Engineer: The target is a post-transcriptional regulator from Vagococcus lutrae: MKTMEVWERWQLRRGMKQKTKEFHRLGYLNMTEAELWEYMQEKVWHHDWSTKEKRQSVMTITPNDFFDYQRVKAQVKDVLSFDWEDIDDLL

The starting design is a 90-residue minibinder: PSLSERKRERRRELKALRVALKEKREEVIRNIKILEDLLAQRYERVARNGATPDSEAEIAFLIENIQRFKDAKAKLIKREAEVEAELKAL

Co-folded model of the target and the binder:
Amino acid sequence: MKTMEVWERWQLRRGMKQKTKEFHRLGYLNMTEAELWEYMQEKVWHHDWSTKEKRQSVMTITPNDFFDYQRVKAQVKDVLSFDWEDIDDLL
Amino acid sequence: PSLSERKRERRRELKALRVALKEKREEVIRNIKILEDLLAQRYERVARNGATPDSEAEIAFLIENIQRFKDAKAKLIKREAEVEAELKAL
Repeated sequence: MKTMEVWERWQLRRGMKQKTKEFHRLGYLNMTEAELWEYMQEKVWHHDWSTKEKRQSVMTITPNDFFDYQRVKAQVKDVLSFDWEDIDDLL
Repeated sequence: PSLSERKRERRRELKALRVALKEKREEVIRNIKILEDLLAQRYERVARNGATPDSEAEIAFLIENIQRFKDAKAKLIKREAEVEAELKAL
């Protein structure tokens, strides 16, 4: 996975902190800035976007879009934690 | 235990196994759907952004896991049929 340059992370940091505080003010107290960084990098940002485009996209995300991503991520995690020994035991 | 007690015990065991097999098959079917939906999303992202070694590895991983679940589904279906046949023979 391509990692973000340190310079670009520095430029996005303030907007990410502000968006996290916005979600907390709306009552979503259990989400974290780290989870928001993951969401933006995995679902929202494209590798060919400028830092300005990435910063602007942070301003437009909604709690619904963020928590839909978290729900899908949890579903996939559950699937990948499947206990294959259960199958062998039944056969 | 008497012969009829042994048959009743085996019947109870097979009925429990039949329930467990059905529940596991349904779980496997749900897992296949979840992974196929994710695979489709990953193909769409590749179409927009281009393939990378990381995205190619993720797609290959998903394809492998989907096939593993499909193989398990087929084995569960076969085992369900065997359990049903044994129940009818008791």

Where do they meet?

Analyst: Two binder helices lie against a largely hydrophobic stretch of the target that includes V76, V79, L80, F82, W84, I87, L90 and L91. The first helix also reaches a more polar patch around target E42 and H46. Every structure and outcome here is computed, and none has been checked by experiment.

Engineer: What does K75→A do? That lysine, on binder helix 2, rests against target L91.

Analyst: It is predicted to be tolerated, and the start remains the incumbent. Alanine still touches L91, so the long side chain seems dispensable.

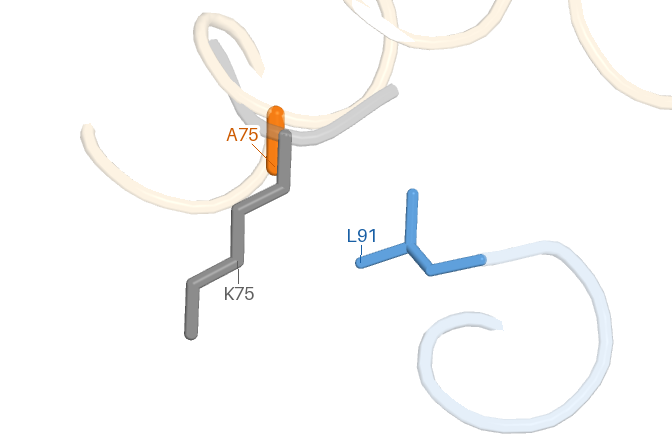
K75→A beside target L91, with the old side chain gray, the new one orange and target residues blue. Only one of the repeated predictions is pictured each time, with dashes for its possible hydrogen bonds; the text counts only contacts that most of the models share.

Engineer: And L38→Y with F69→E? L38 on helix 1 touches target V76, while F69 on helix 2 meets V79, F82 and W84.

Analyst: The pair is predicted to improve binding and becomes the incumbent. Y38 spans target V72 and V76, E69 keeps only W84, and binder R42 gains a salt bridge to target E42. The tyrosine's reach may outweigh the lost phenylalanine contacts, but neither edit is isolated.

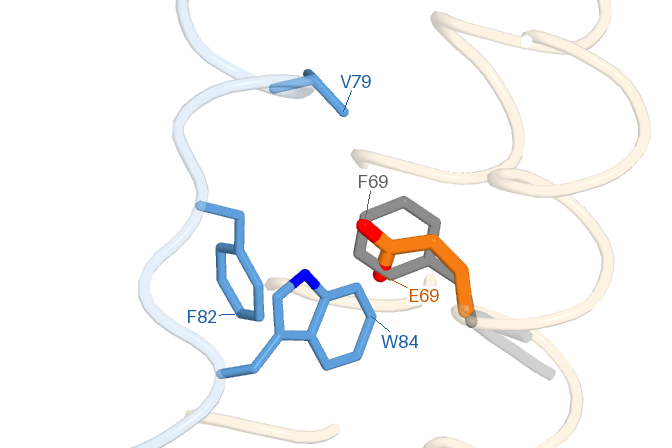
F69→E with target V79, F82 and W84.

Engineer: What about N31→I and I34→H, on helix 1? Both original residues touch target V79, and I34 also meets Q75 and V76.

Analyst: They are predicted to be severely damaging, leaving no reliable binding arrangement. A polar histidine may suit those valines poorly, though either edit could be responsible.

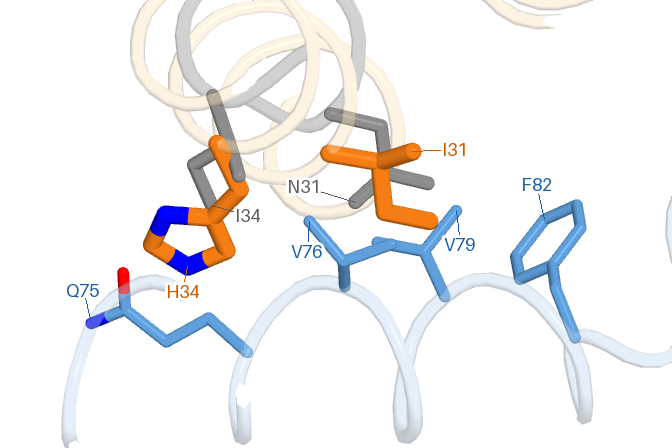
I34→H and N31→I with target Q75, V76, V79 and F82.

Engineer: Take A20→L with R68→A. A20 only grazes target L90, and R68 lies against target W84.

Analyst: Binding is predicted to be greatly impaired, and the binder cannot be placed with confidence. Alanine may leave the tryptophan uncovered, or leucine may crowd L90.

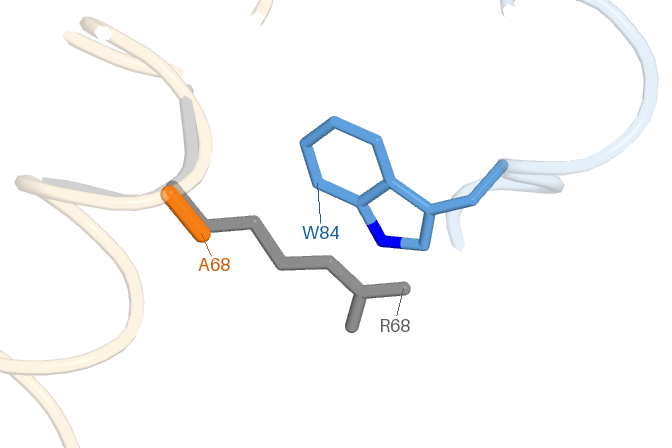
R68→A, laid onto the incumbent's pose, with target W84.

Engineer: How does N49→H fare? The asparagine hydrogen-bonds to the backbone of target H47.

Analyst: It is predicted to be damaging. Histidine contacts and hydrogen-bonds with target H46 and W49, but binder R45 loses its salt bridge to target E42, and binder L35 leaves target L80. The local gains may come at the expense of the wider fit.

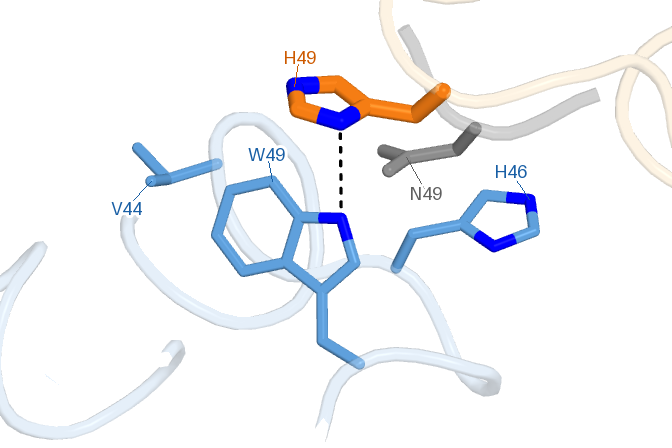
N49→H with target V44, H46 and W49, the old binder laid onto the new pose.

Engineer: And R45→H with R68→W? R45 rests on target E42 and forms a salt bridge with it, while R68 covers target W84.

Analyst: These are predicted to impair binding sharply, with no dependable complex to inspect. Losing the salt bridge or adding bulk against W84 could each contribute.

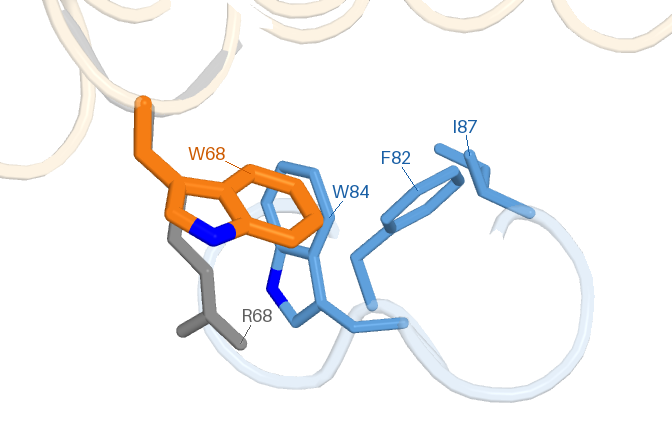
R68→W, laid onto the incumbent's pose, with target F82, W84 and I87.

Engineer: What of Q41→F and R79→W? Binder Q41 touches target K43, and R79 touches target L91.

Analyst: The combination is predicted to be damaging. F41 meets target E42, K43 and Y69, and W79 meets I87, D88 and L91. However, binder L21, E27 and R68 lose their contacts with target L90, F82 and W84, so the larger rings may be shifting the helices.

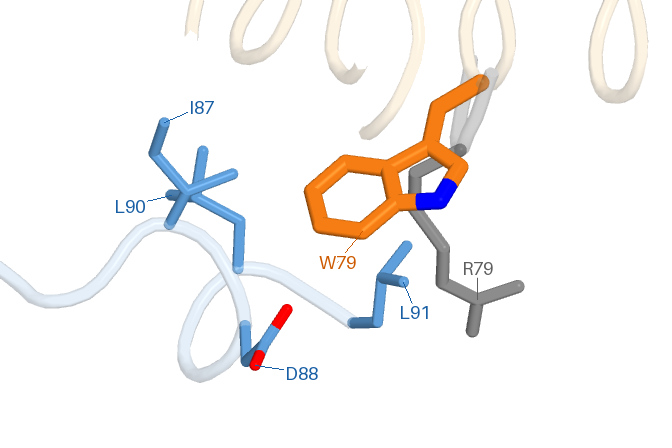
R79→W with target I87, D88, L90 and L91.

Engineer: Consider K75→L with L76→W. K75 contacts target L91, while L76 just brushes I87 and L91.

Analyst: Predicted binding is badly impaired, and no trustworthy placement emerges. Since position 75 accepts alanine, crowding by tryptophan is a plausible cause, though the leucine is never tested alone.

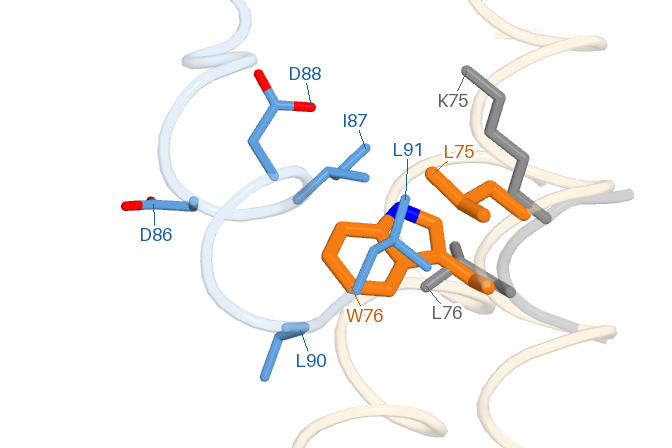
L76→W and K75→L, laid onto the incumbent's pose, near target I87, L90 and L91.

Engineer: What happens with R48→K and R68→K? R48 hydrogen-bonds to the target backbone at E42, W45 and H47 and touches K43 and H46. R68 sits on target W84.

Analyst: They are predicted to be tolerated, but the incumbent stays. K68 preserves the W84 contact, while K48 keeps only H46. Binder R45 picks up hydrogen bonds to the backbone of target Q41 and E42, which may compensate.

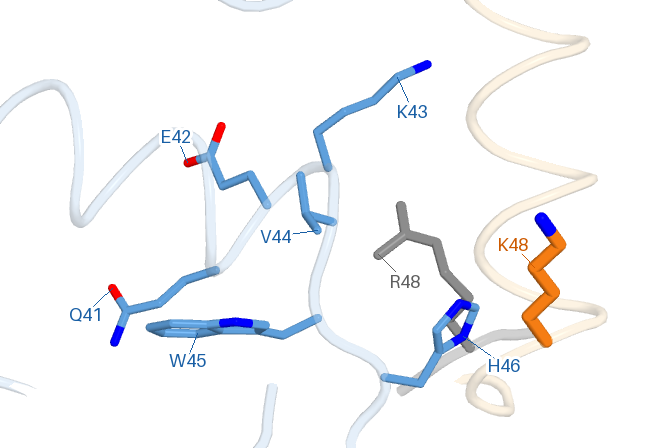
R48→K with target Q41 through H46.

Engineer: And N31→W with R45→Y? N31 touches target V79, and R45 pairs with target E42.

Analyst: The predicted effect is neutral, so neither is kept. W31 reaches target V79 and F82, although binder E27 loses F82. Y45 lies against E42 without a salt bridge. Gains and losses may roughly cancel.

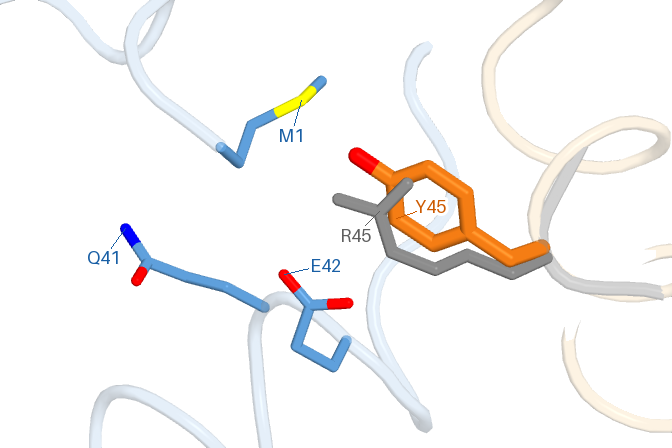
R45→Y with target M1, Q41 and E42.

Engineer: What about K24→M alone? This helix 1 lysine lies across target F82, I87 and L90.

Analyst: It is predicted to be highly damaging, with no credible docked structure. The contacts don't explain this, since methionine ought to suit hydrophobic neighbours. Positive charge near target D86 may matter, although the salt bridge K24 makes there in the start is absent in the incumbent.

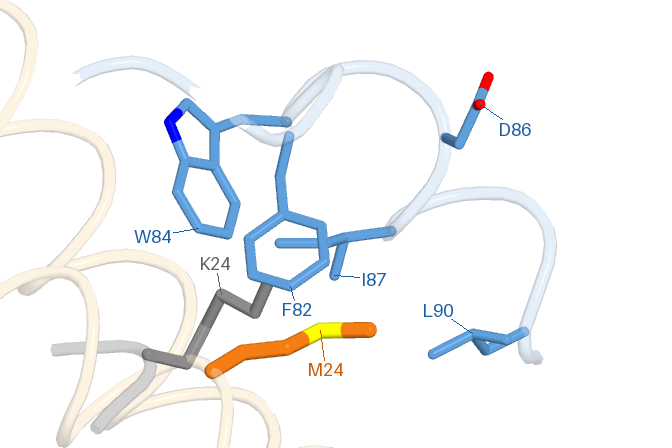
K24→M with target F82, W84, D86, I87 and L90.

Engineer: And R45→F, replacing the arginine that touches and charge-pairs with target E42?

Analyst: That is predicted to be advantageous and is carried forward. The ring rests against E42, and binder R48 adds a hydrogen bond to the backbone of target K43. Packing apparently can replace the salt bridge. The histidine and tyrosine variants each carry a second edit, so they make poor comparisons.

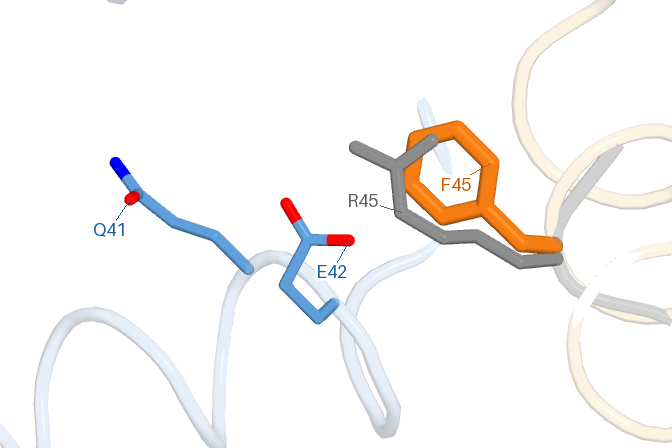
R45→F with target Q41 and E42.

Engineer: How about K24→I with R48→Y? K24 covers target F82, I87 and L90, and R48 bonds to the target backbone between E42 and H47.

Analyst: Together they are predicted to impair binding. I24 retains only I87, and Y48 touches H46 without the hydrogen bonds. Either loss could account for the decline.

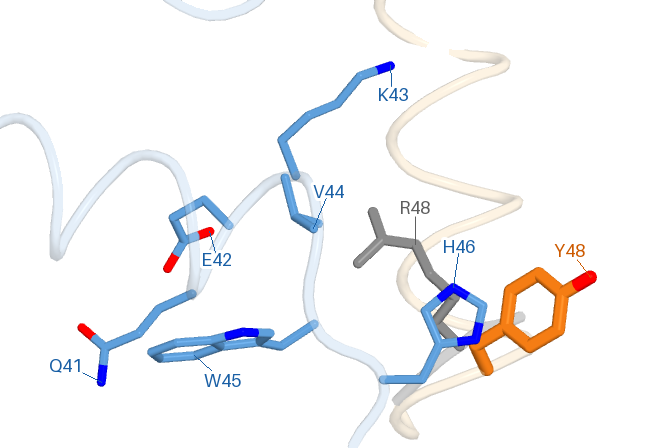
R48→Y with target Q41 through H46.

Engineer: Take E69→F with K75→A. E69 touches target W84, and K75 touches target L91.

Analyst: Binding is predicted to improve, and both edits enter the incumbent. F69 again contacts target V79, F82 and W84, A75 keeps L91, and binder K24 regains its salt bridge to target D86. K75→A alone is neutral in the starting design, so returning a ring to this hydrophobic patch probably explains the gain.

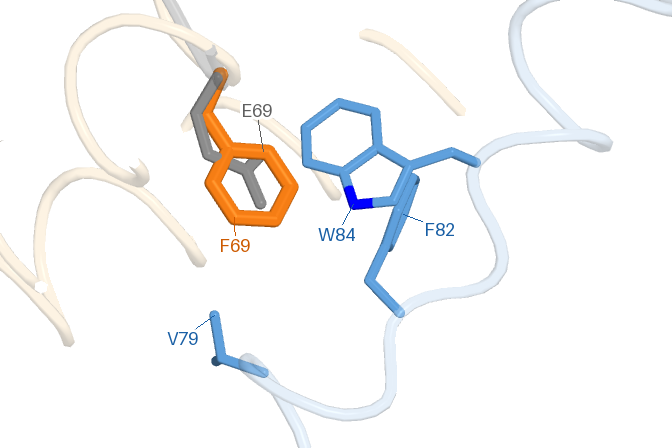
E69→F with target V79, F82 and W84.

Engineer: What do K24→E and N49→R do? K24 now pairs with target D86 besides touching F82, I87 and L90. N49 only skims target Q41 and the W45 to H47 loop.

Analyst: They are predicted to be strongly damaging. E24 keeps I87 and L90 but loses F82 and brings a negative charge close to D86. R49 hydrogen-bonds to the backbone of target Q41. Charge repulsion is the likely problem, though the edits aren't separated.

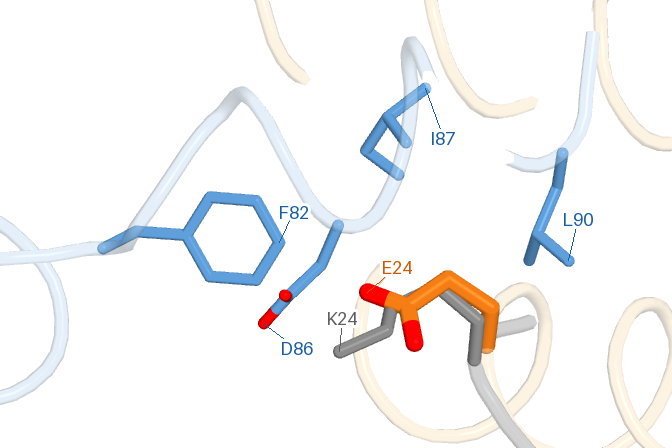
K24→E with target F82, D86, I87 and L90.

Engineer: And Q41→W, where the binder's glutamine leans on target K43?

Analyst: It is predicted to be tolerated, without displacing the incumbent. Tryptophan keeps K43 and adds target Y69 and V72, so extra contact here seems to count for little.

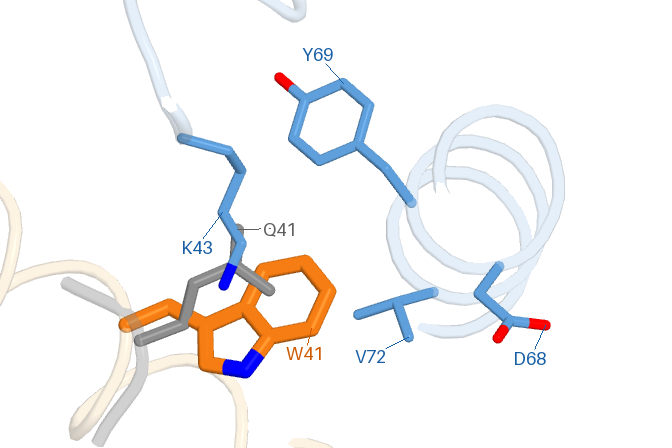
Q41→W with target K43, D68, Y69 and V72.

Engineer: What about Q41→D with N65→Q? Q41 touches target K43, and N65 on helix 2 touches target L80.

Analyst: Predicted binding is essentially unchanged, and the incumbent stands. D41 forms a salt bridge with K43, and Q65 keeps L80. The new charge pair may barely repay the cost of shedding water.

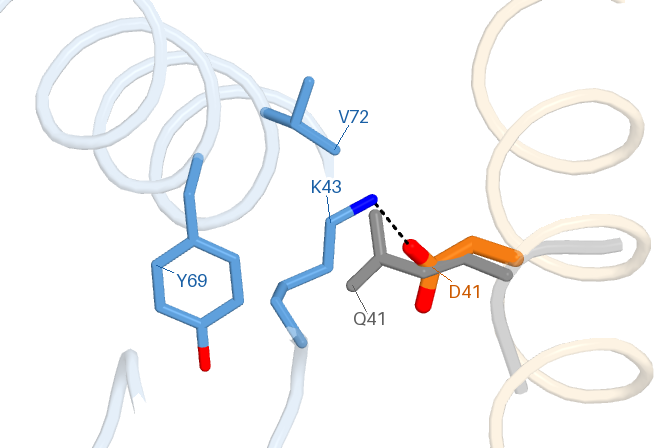
Q41→D with target K43, Y69 and V72.

Engineer: Which design ranks highest overall?

Analyst: The one that differs from the start by L38→Y, R45→F and K75→A: PSLSERKRERRRELKALRVALKEKREEVIRNIKILEDYLAQRYEFVARNGATPDSEAEIAFLIENIQRFKDAKAALIKREAEVEAELKAL

Its predicted binding is far better than the start's, and its interface is modelled with confidence.

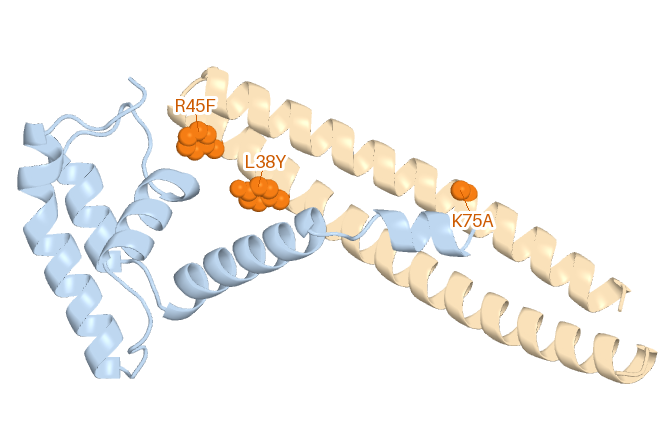
The final complex, with the target pale blue, the binder pale orange and side chains that differ from the start as orange spheres.

Engineer: So what does this target want from a binder?

Analyst: The predictions favor hydrophobic cover along its nonpolar stretch: binder F69 against target V79, F82 and W84, with binder I34 and Y38 around target V76, though the evidence for each comes from paired edits. They favor lysine at binder position 24, whose chain can lie on hydrophobic residues while its charge meets target D86. At the polar patch, they favor binder F45 against target E42, along with a donor such as binder R48 to hydrogen-bond with the target backbone. Arginine or lysine serves at binder position 68, alanine suffices at 75, and 41 accepts quite different side chains.

The predictions argue against replacing binder K24 or putting histidine at 49, and less certainly against tryptophan at 68, 76 or 79. They give no reason to add bulk for local contacts when existing ones elsewhere are lost.